The target is the Rieske iron-sulfur subunit of a bacterial cytochrome bc1 complex, an electron-transfer protein. Its site consists of beta strands and neighbouring loops, offering exposed backbone, a hydrophobic patch and several arginines.

Target sequence: MHAGGERCAVYRDDDGQVHAVSARCTHLGCLVAFNRAERAWECPCHGSRFAPDGQILQGPAVRPLEQRDI

Starting nanobody (VHH) sequence: QVQLQESGGGLVQAGGSLRLSCAASERNFSKYTFGWFRQAPGREREFLAQINPAGDIIYYAESVKDRTTISRDNAKNTVYLEMNNLNADDTGIYFCAATYSNLDDSPEYVQYWGQGTQVTVSS

The two are predicted to dock like this:
């Protein structure tokens, strides 16, 4: 269980575009971290990866990260 | 060693806004992720927001994301927290926090805490 409740993750790219998603990986709920070099949200638990907008790049997750309005 | 000093607390009317500042020791500022936490009386310290060294990766607690903004000014060695539409549940001590690593986890990974600044929301 993650302390501090649910989190919204935000990435601001070089063009100024804001990408906001739920920080919860859709596989087992670990908090994702953004890898700037790969331009992907990465789950540290089982290696799922997601595009800046939350779309799946790599499983085991099978659902995108939920989008957020910021 | 990083020294953190919060300011900007005090009494605020419900529906109002706050802007807190956290001044950090100068040499190490640009290498740290900074965050803001708060603690109401009788409750555990709760995460509000964090911002990475470059300022382009930010996390907000979902409960406050619609009314909260974290920012940093690396030239001034200062981190800011703005929060709008305050209510009595926002009363508490607000802490600035710093860590070298990615702060996408719980507060147990914080390396340095500020002294805290009291915010009191009157209804």
């Amino acid at each position: 269980m993650h302390a501090g409740g649910e989190r919204c993750a935000v990435y601001r790219d070089d063009d100024g575009q804001v990408h906001a998603v739920s920080a919860r990986c859709t596989h087992l709920g670990c908090l994702v971290a953004f890898n700037r070099a790969e331009r992907a949200w990465e789950c540290p638990c089982h290696g799922s990866r997601f595009a800046p907008d939350g779309q799946i790049l790599q499983g085991p997750a099978v659902r995108p990260l939920e989008q957020r309005d910021i | 060693q990083v020294q953190l000093q919060e300011s900007g607390g005090g009494l605020v009317q419900a529906g109002g806004s706050l802007r807190l500042s956290c001044a950090a020791s100068e040499r190490n500022f640009s290498k740290y992720t900074f965050g803001w936490f708060r603690q109401a009386p009788g409750r555990e310290r709760e995460f509000l927001a964090q911002i990475n060294p470059a300022g382009d990766i930010i996390y907000y607690a979902e409960s406050v994301k619609d009314r909260t903004t974290i920012s940093r000014d690396n030239a001034k060695n200062t981190v800011y927290l703005e929060m709008n539409n305050l209510n009595a549940d926002d009363t508490g001590i607000y802490f600035c926090a710093a860590t070298y690593s990615n702060l996408d986890d719980s507060p147990e990974y914080v390396q340095y805490w500020g002294q805290g600044t009291q915010v009191t929301v009157s209804s």

Numbering runs sequentially along each chain and follows no antibody scheme. Every structure and binding outcome here is computed, and none is measured.

At the start, binder Asp56, Ile58, Tyr60 and Glu62 form backbone hydrogen bonds with target Arg12, Val10, Cys8 and Glu6, respectively, laying CDR2 and the adjoining framework along a target strand. CDR3 lies near target Arg7. Each candidate is made from the parent, the best design so far, and compared with it.

Problem: What does Y59T/D105Y/S106G do to the starting design?

Solution: The candidate is predicted to bind much more weakly, and no reliable complex emerges. In the parent, CDR2 Tyr59 rests against target Ala9 and Ala23 and hydrogen-bonds to the Val32 backbone, while CDR3 Asp105 and Ser106 only graze the target. Threonine is probably too short to replace the ring, though the three mutations cannot be separated.

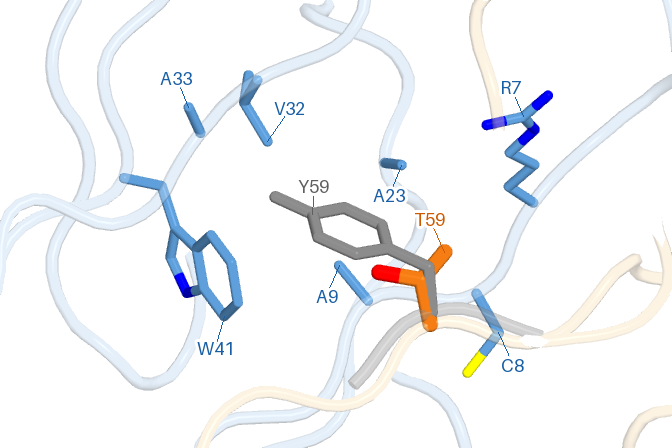
Y59T is overlaid on the parent's pose near target Ala9, Ala23 and Val32, with the old side chain gray, the new one orange and target residues blue. Only one of the repeated predictions is pictured each time, with dashes for its possible hydrogen bonds; the text counts only contacts that most of the models share.

Problem: How does N52W/D56Y/D105E fare?

Solution: The modelled interaction gets far weaker, with no dependable placement of the binder. CDR2 Asp56 forms a salt bridge with target Arg36 in the parent, and tyrosine cannot supply that charge. Binder Asn52 and Asp105 make only glancing contacts, so the lost bridge is a plausible cause, although the bulk of tryptophan could also matter.

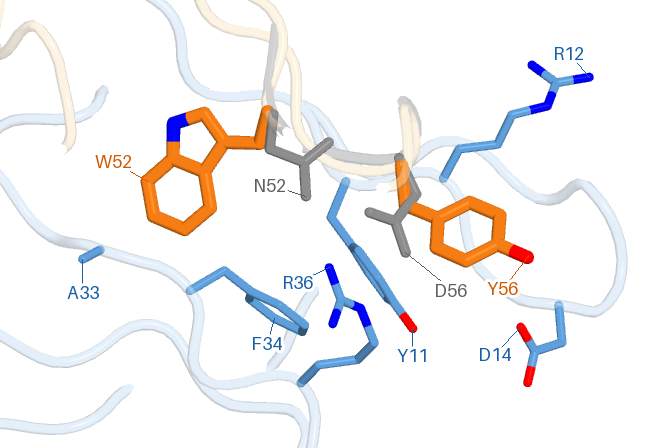
D56Y and N52W are overlaid on the parent's pose beside target Tyr11, Arg12 and Arg36.

Problem: What follows from L103F in CDR3?

Solution: This candidate is predicted to bind more tightly and becomes the parent. Both leucine and the larger, aromatic phenylalanine merely brush target Arg7, so the contacts do not explain the gain.

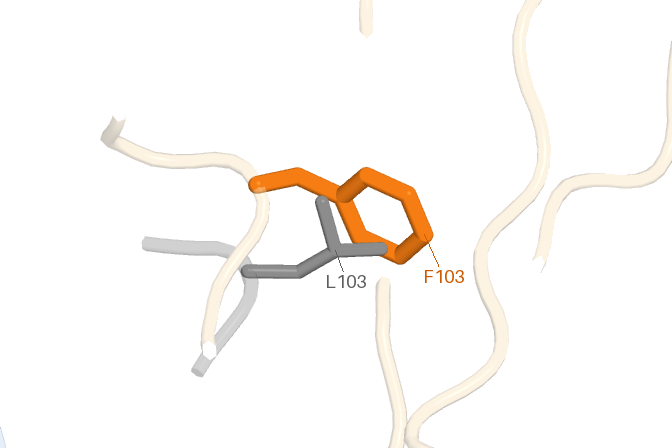
L103F is shown with no target residue close enough to draw.

Problem: How does I57V/Y59F/F103P compare with this parent?

Solution: The modelled interaction gets stronger, and all three mutations are carried forward. In CDR2, Ile57 packs against target Phe34, whereas the smaller Val57 nestles among Tyr11, Phe34 and Trp41. Binder Phe59 gives up the hydrogen bond to target Val32, keeps Ala9 and Ala23, and adds Trp41. In CDR3, Pro103 loses the faint contact with target Arg7. A closer hydrophobic fit around Trp41 is a reasonable inference, but no single mutation can take the credit.

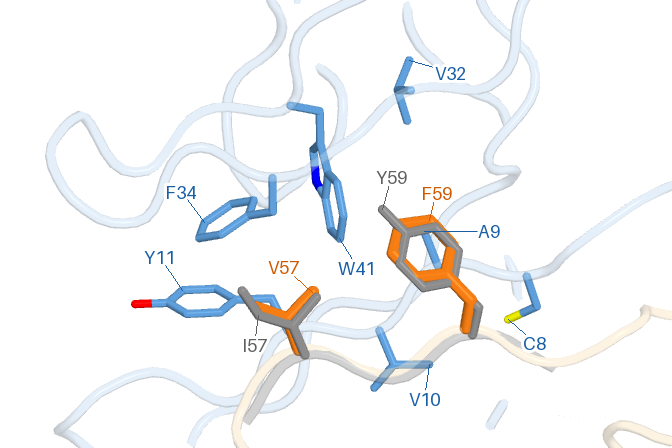
Y59F and I57V appear with target Ala9, Tyr11, Phe34 and Trp41.

Problem: What happens when N52E places an acid in CDR2?

Solution: Predicted binding is about the same, and the parent stays. Binder Asn52 skims target Arg36, but glutamate makes no lasting contact. An opposite charge nearby does not guarantee a salt bridge.

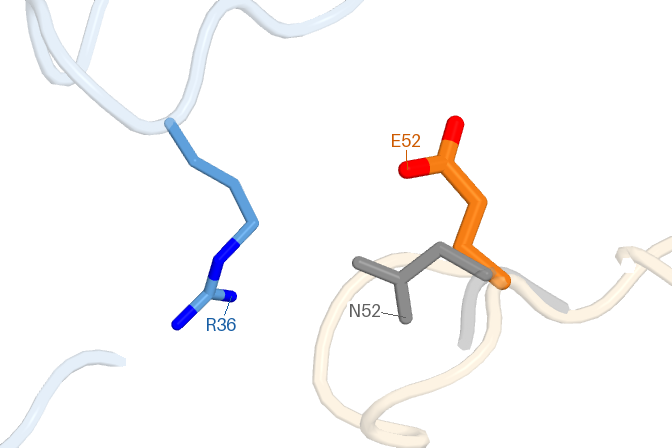
N52E is shown with target Arg36.

Problem: What is the effect of N52E/D56W/D105Y?

Solution: Binding is predicted to be much weaker. Binder Trp56 keeps the backbone bond to target Arg12 and lies against Tyr11 and Arg36, but the salt bridge is gone. Binder Asp105, which in the current parent packs against target Arg7 and forms a salt bridge with it, becomes a tyrosine with no stable contact. A new bridge from binder Glu108 to Arg7 does not compensate. Since N52E alone is neutral, replacing one or both aspartates is the likely cause.

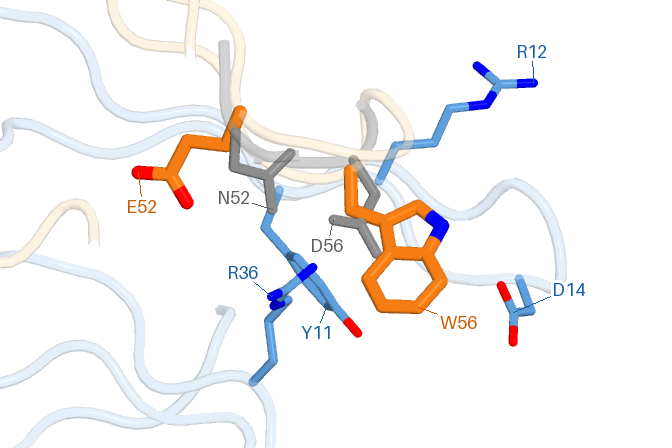
D56W and N52E appear beside target Tyr11, Arg12 and Arg36.

Problem: How does the design respond to F59W?

Solution: It is predicted to bind far more weakly, and its position on the target becomes uncertain. Binder Phe59 fits against target Ala9, Ala23 and Trp41. Tryptophan is also aromatic, so the result suggests that its double ring is too large for this space.

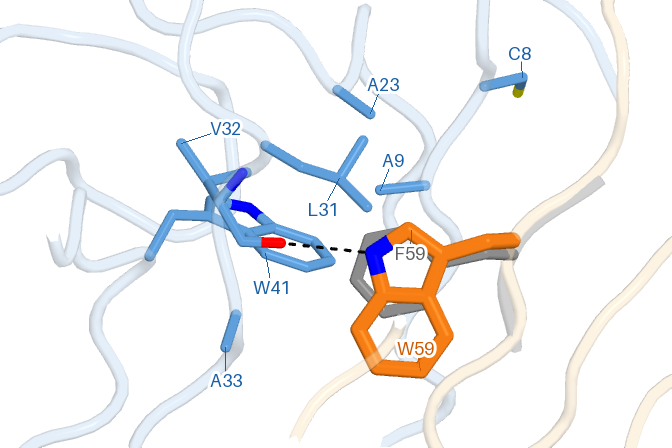
F59W is shown among target Ala9, Ala23, Val32 and Trp41.

Problem: What does V57M/I58W/D104Y do?

Solution: The modelled interaction gets much weaker, leaving no trustworthy pose. Binder Val57 sits against the target's aromatic cluster, Ile58 pairs with target Val10 through its backbone, and CDR3 Asp104 has no regular partner in this parent. Enlarging two adjacent CDR2 residues may disturb the strand pairing, but neither change is isolated here.

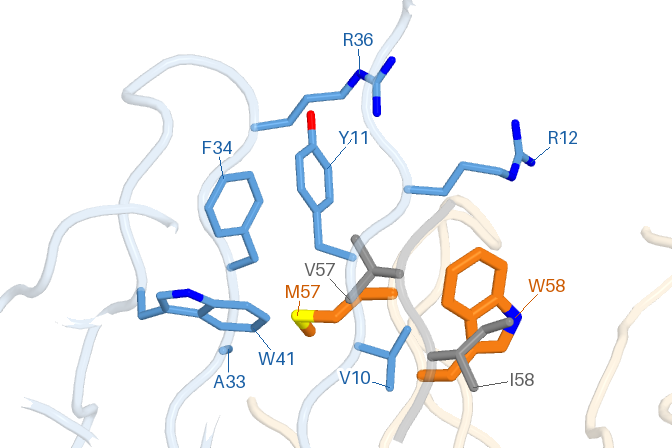
V57M and I58W appear with target Val10, Tyr11, Phe34 and Trp41.

Problem: How does N52H/I58L/F59R, entirely within CDR2, turn out?

Solution: Much weaker binding is predicted, with no convincing complex. Arginine puts a charge where binder Phe59 meets the nonpolar target residues Ala9, Ala23 and Trp41, which is probably costly. The changes at binder Asn52, near target Arg36, and Ile58, opposite target Val10, may contribute.

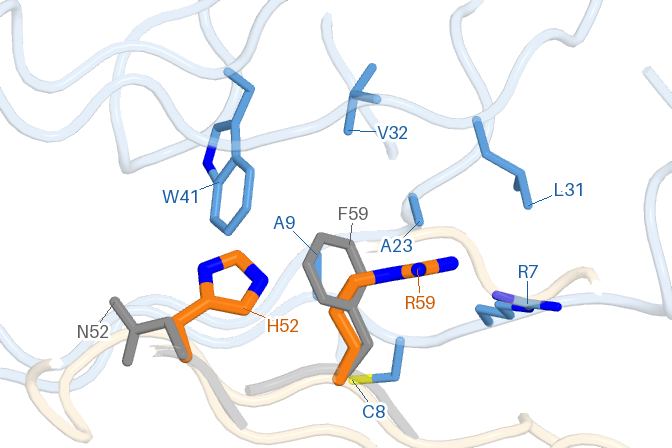
F59R and N52H are overlaid on the parent's pose with target Ala9, Ala23 and Trp41.

Problem: What comes of Y109F in CDR3?

Solution: The modelled interaction is essentially unchanged, and the parent is kept. Neither ring holds a contact with the target, which fits the removal of a hydroxyl making little difference.

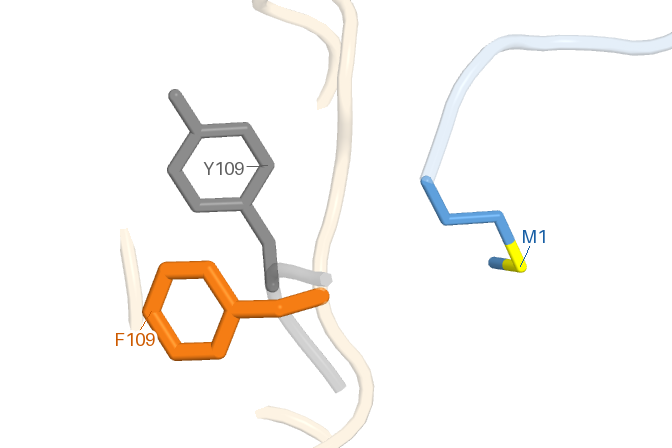
Y109F is shown with target Met1.

Problem: Where does N28D/V57I/D104Y stand against the parent?

Solution: It is predicted to bind more weakly. Binder Ile57 touches target Phe34 and Arg36 but loses valine's contacts with Tyr11 and Trp41. Position 28 in CDR1 stays out of contact, and Tyr104 in CDR3 only grazes target Glu42. Poorer packing at position 57 is the most visible explanation, though it is not isolated.

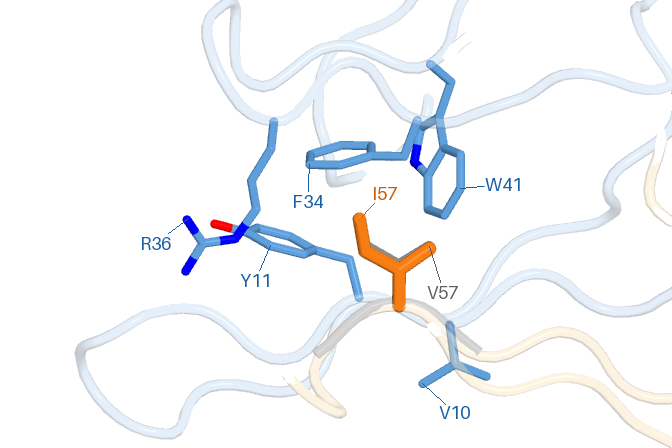
V57I appears with target Tyr11, Phe34, Arg36 and Trp41.

Problem: What does D56F do on its own?

Solution: The modelled interaction becomes far weaker, and the binder cannot be placed reliably. Phenylalanine cannot reproduce the salt bridge from binder Asp56 to target Arg36. Together with the tyrosine and tryptophan candidates, this suggests that the position needs a small acid and does not tolerate a ring.

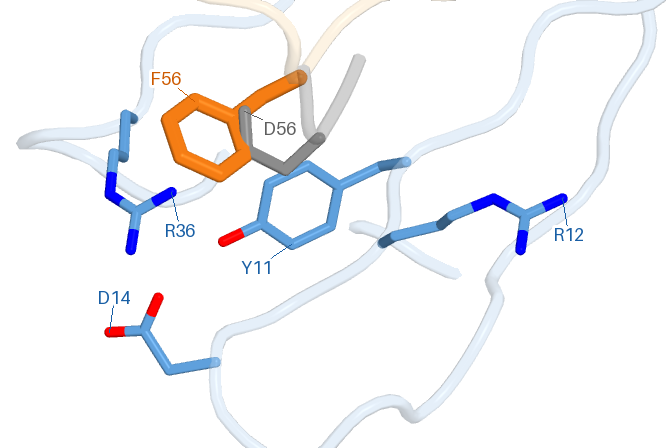
D56F is shown beside target Tyr11, Arg12 and Arg36.

Problem: What is the result of D104Q in CDR3?

Solution: The candidate is predicted to bind much more weakly. Binder Asp104 has no persistent contact, whereas Gln104 packs against target Ala33, and binder Asp56 gains packing with target Tyr11. These added contacts do not explain the loss; an altered loop shape or the missing negative charge might.

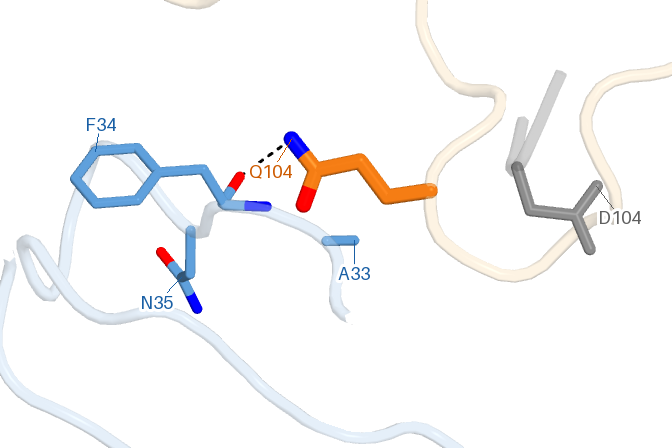
D104Q appears near target Ala33, Phe34 and Asn35, with the parent overlaid on the candidate's pose.

Problem: How does the CDR3 combination N102P/D104I/Y109R fare?

Solution: Predicted binding hardly moves, so the parent remains. Binder Pro102 loses asparagine's light contacts with target Ala33 and Phe34, and position 109 stays unengaged. Binder Ile104 and Asp105 gain backbone hydrogen bonds to target Arg7. Gains and losses may cancel, and an acid at 104 is evidently dispensable in this combination.

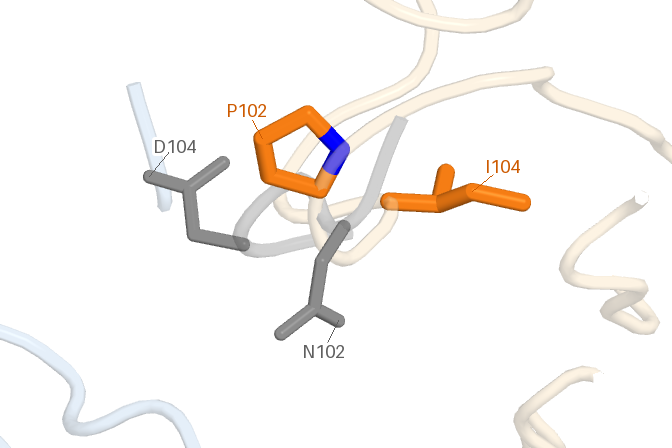
D104I and N102P are shown with the parent overlaid on the candidate's pose and no target residue near enough to draw.

Problem: What happens with V57L?

Solution: The modelled interaction gets much weaker. Leucine meets the same target residues as valine, Tyr11, Phe34 and Trp41, and framework Lys65 of the binder gains packing against target Arg68. The contacts alone do not account for the drop. Leucine's extra length may strain the fit beside the paired strands.

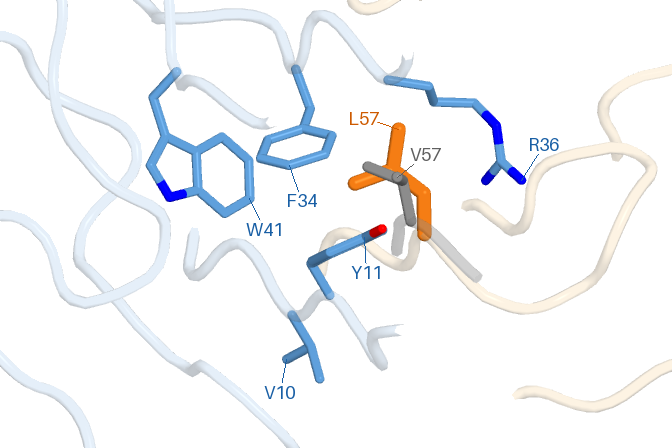
V57L is shown against target Tyr11, Phe34 and Trp41.

Problem: What is expected of V57M/I58V/Y109W?

Solution: It is predicted to bind far more weakly, without a credible bound arrangement. Methionine again replaces compact binder Val57 at the aromatic cluster, consistent with a size limit there. Effects from binder position 58, paired with target Val10, or the previously unengaged position 109 cannot be excluded.

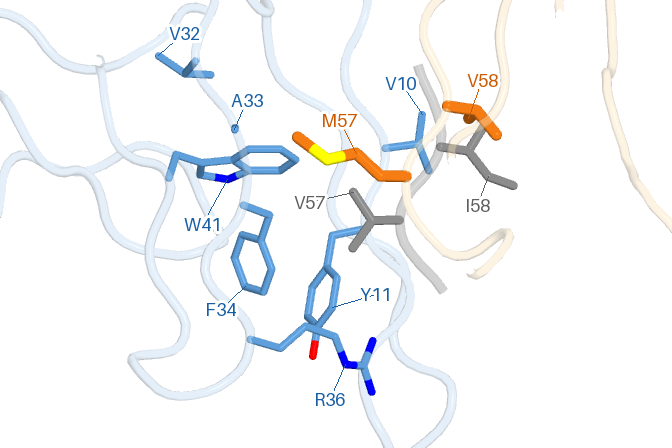
V57M and I58V appear with target Val10, Tyr11, Phe34 and Trp41.

Problem: How does D105R affect the design?

Solution: Computed binding weakens greatly, and no reliable pose is found. Binder Asp105 lies against target Arg7 and pairs with its charge. Arginine removes that salt bridge and probably introduces repulsion.

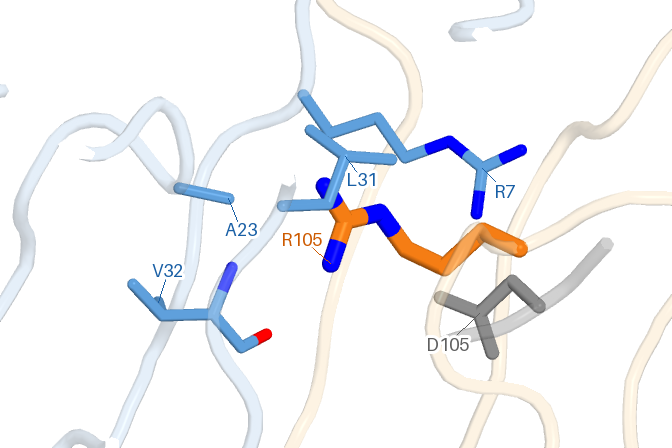
D105R is overlaid on the parent's pose near target Arg7, Leu31 and Val32.

Problem: What does S106Q do in CDR3?

Solution: The candidate is predicted to bind much more weakly, with no well-defined complex. Binder Ser106 has no sustained target contact, so the contacts offer no explanation. One possibility is that serine supports the loop shape that presents neighbouring Asp105.

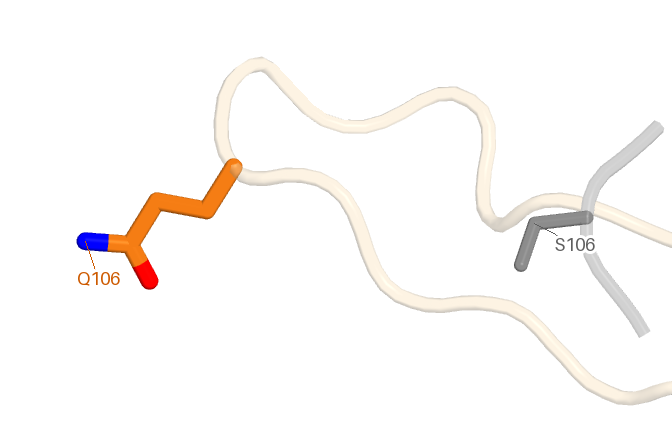
S106Q is overlaid on the parent's pose, with no target residue close enough to draw.

The best design overall is the I57V/Y59F/F103P candidate, which differs from the start by I57V/Y59F/L103P. It is predicted to bind much more tightly than the starting nanobody, and its interface is modelled with moderate confidence.

Final sequence: QVQLQESGGGLVQAGGSLRLSCAASERNFSKYTFGWFRQAPGREREFLAQINPAGDVIFYAESVKDRTTISRDNAKNTVYLEMNNLNADDTGIYFCAATYSNPDDSPEYVQYWGQGTQVTVSS

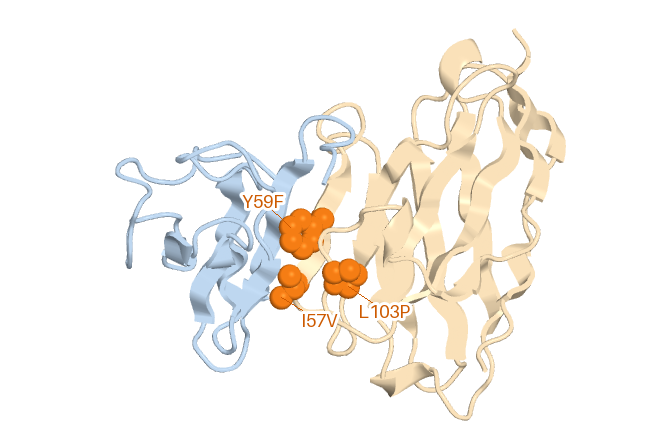
The whole final complex shows the target in pale blue and the binder in pale orange, with side chains that differ from the start as orange spheres.

The predictions favor a binder that pairs its backbone with the target strand through positions 56, 58, 60 and 62. Between these, they favor closely sized hydrophobic side chains: valine at 57 against target Tyr11, Phe34 and Trp41, and phenylalanine at 59 against target Ala9, Ala23 and Trp41. Acids surround this core, with binder Asp56, Glu62 and Asp105 meeting target Arg36, Arg68 and Arg7, respectively. The binder's framework also contributes Phe47 against target Arg7, Tyr60 against Val10, and Lys65 at Cys8 and Asp69, although these positions, like Glu62, are never varied.

The predictions disfavor rings at binder position 56, side chains larger than valine at 57, tryptophan at 59, a positive charge at 105, and glutamine at 104 or 106. Threonine or arginine at 59 and replacements for Ile58 also look unfavorable, though they appear only alongside other mutations.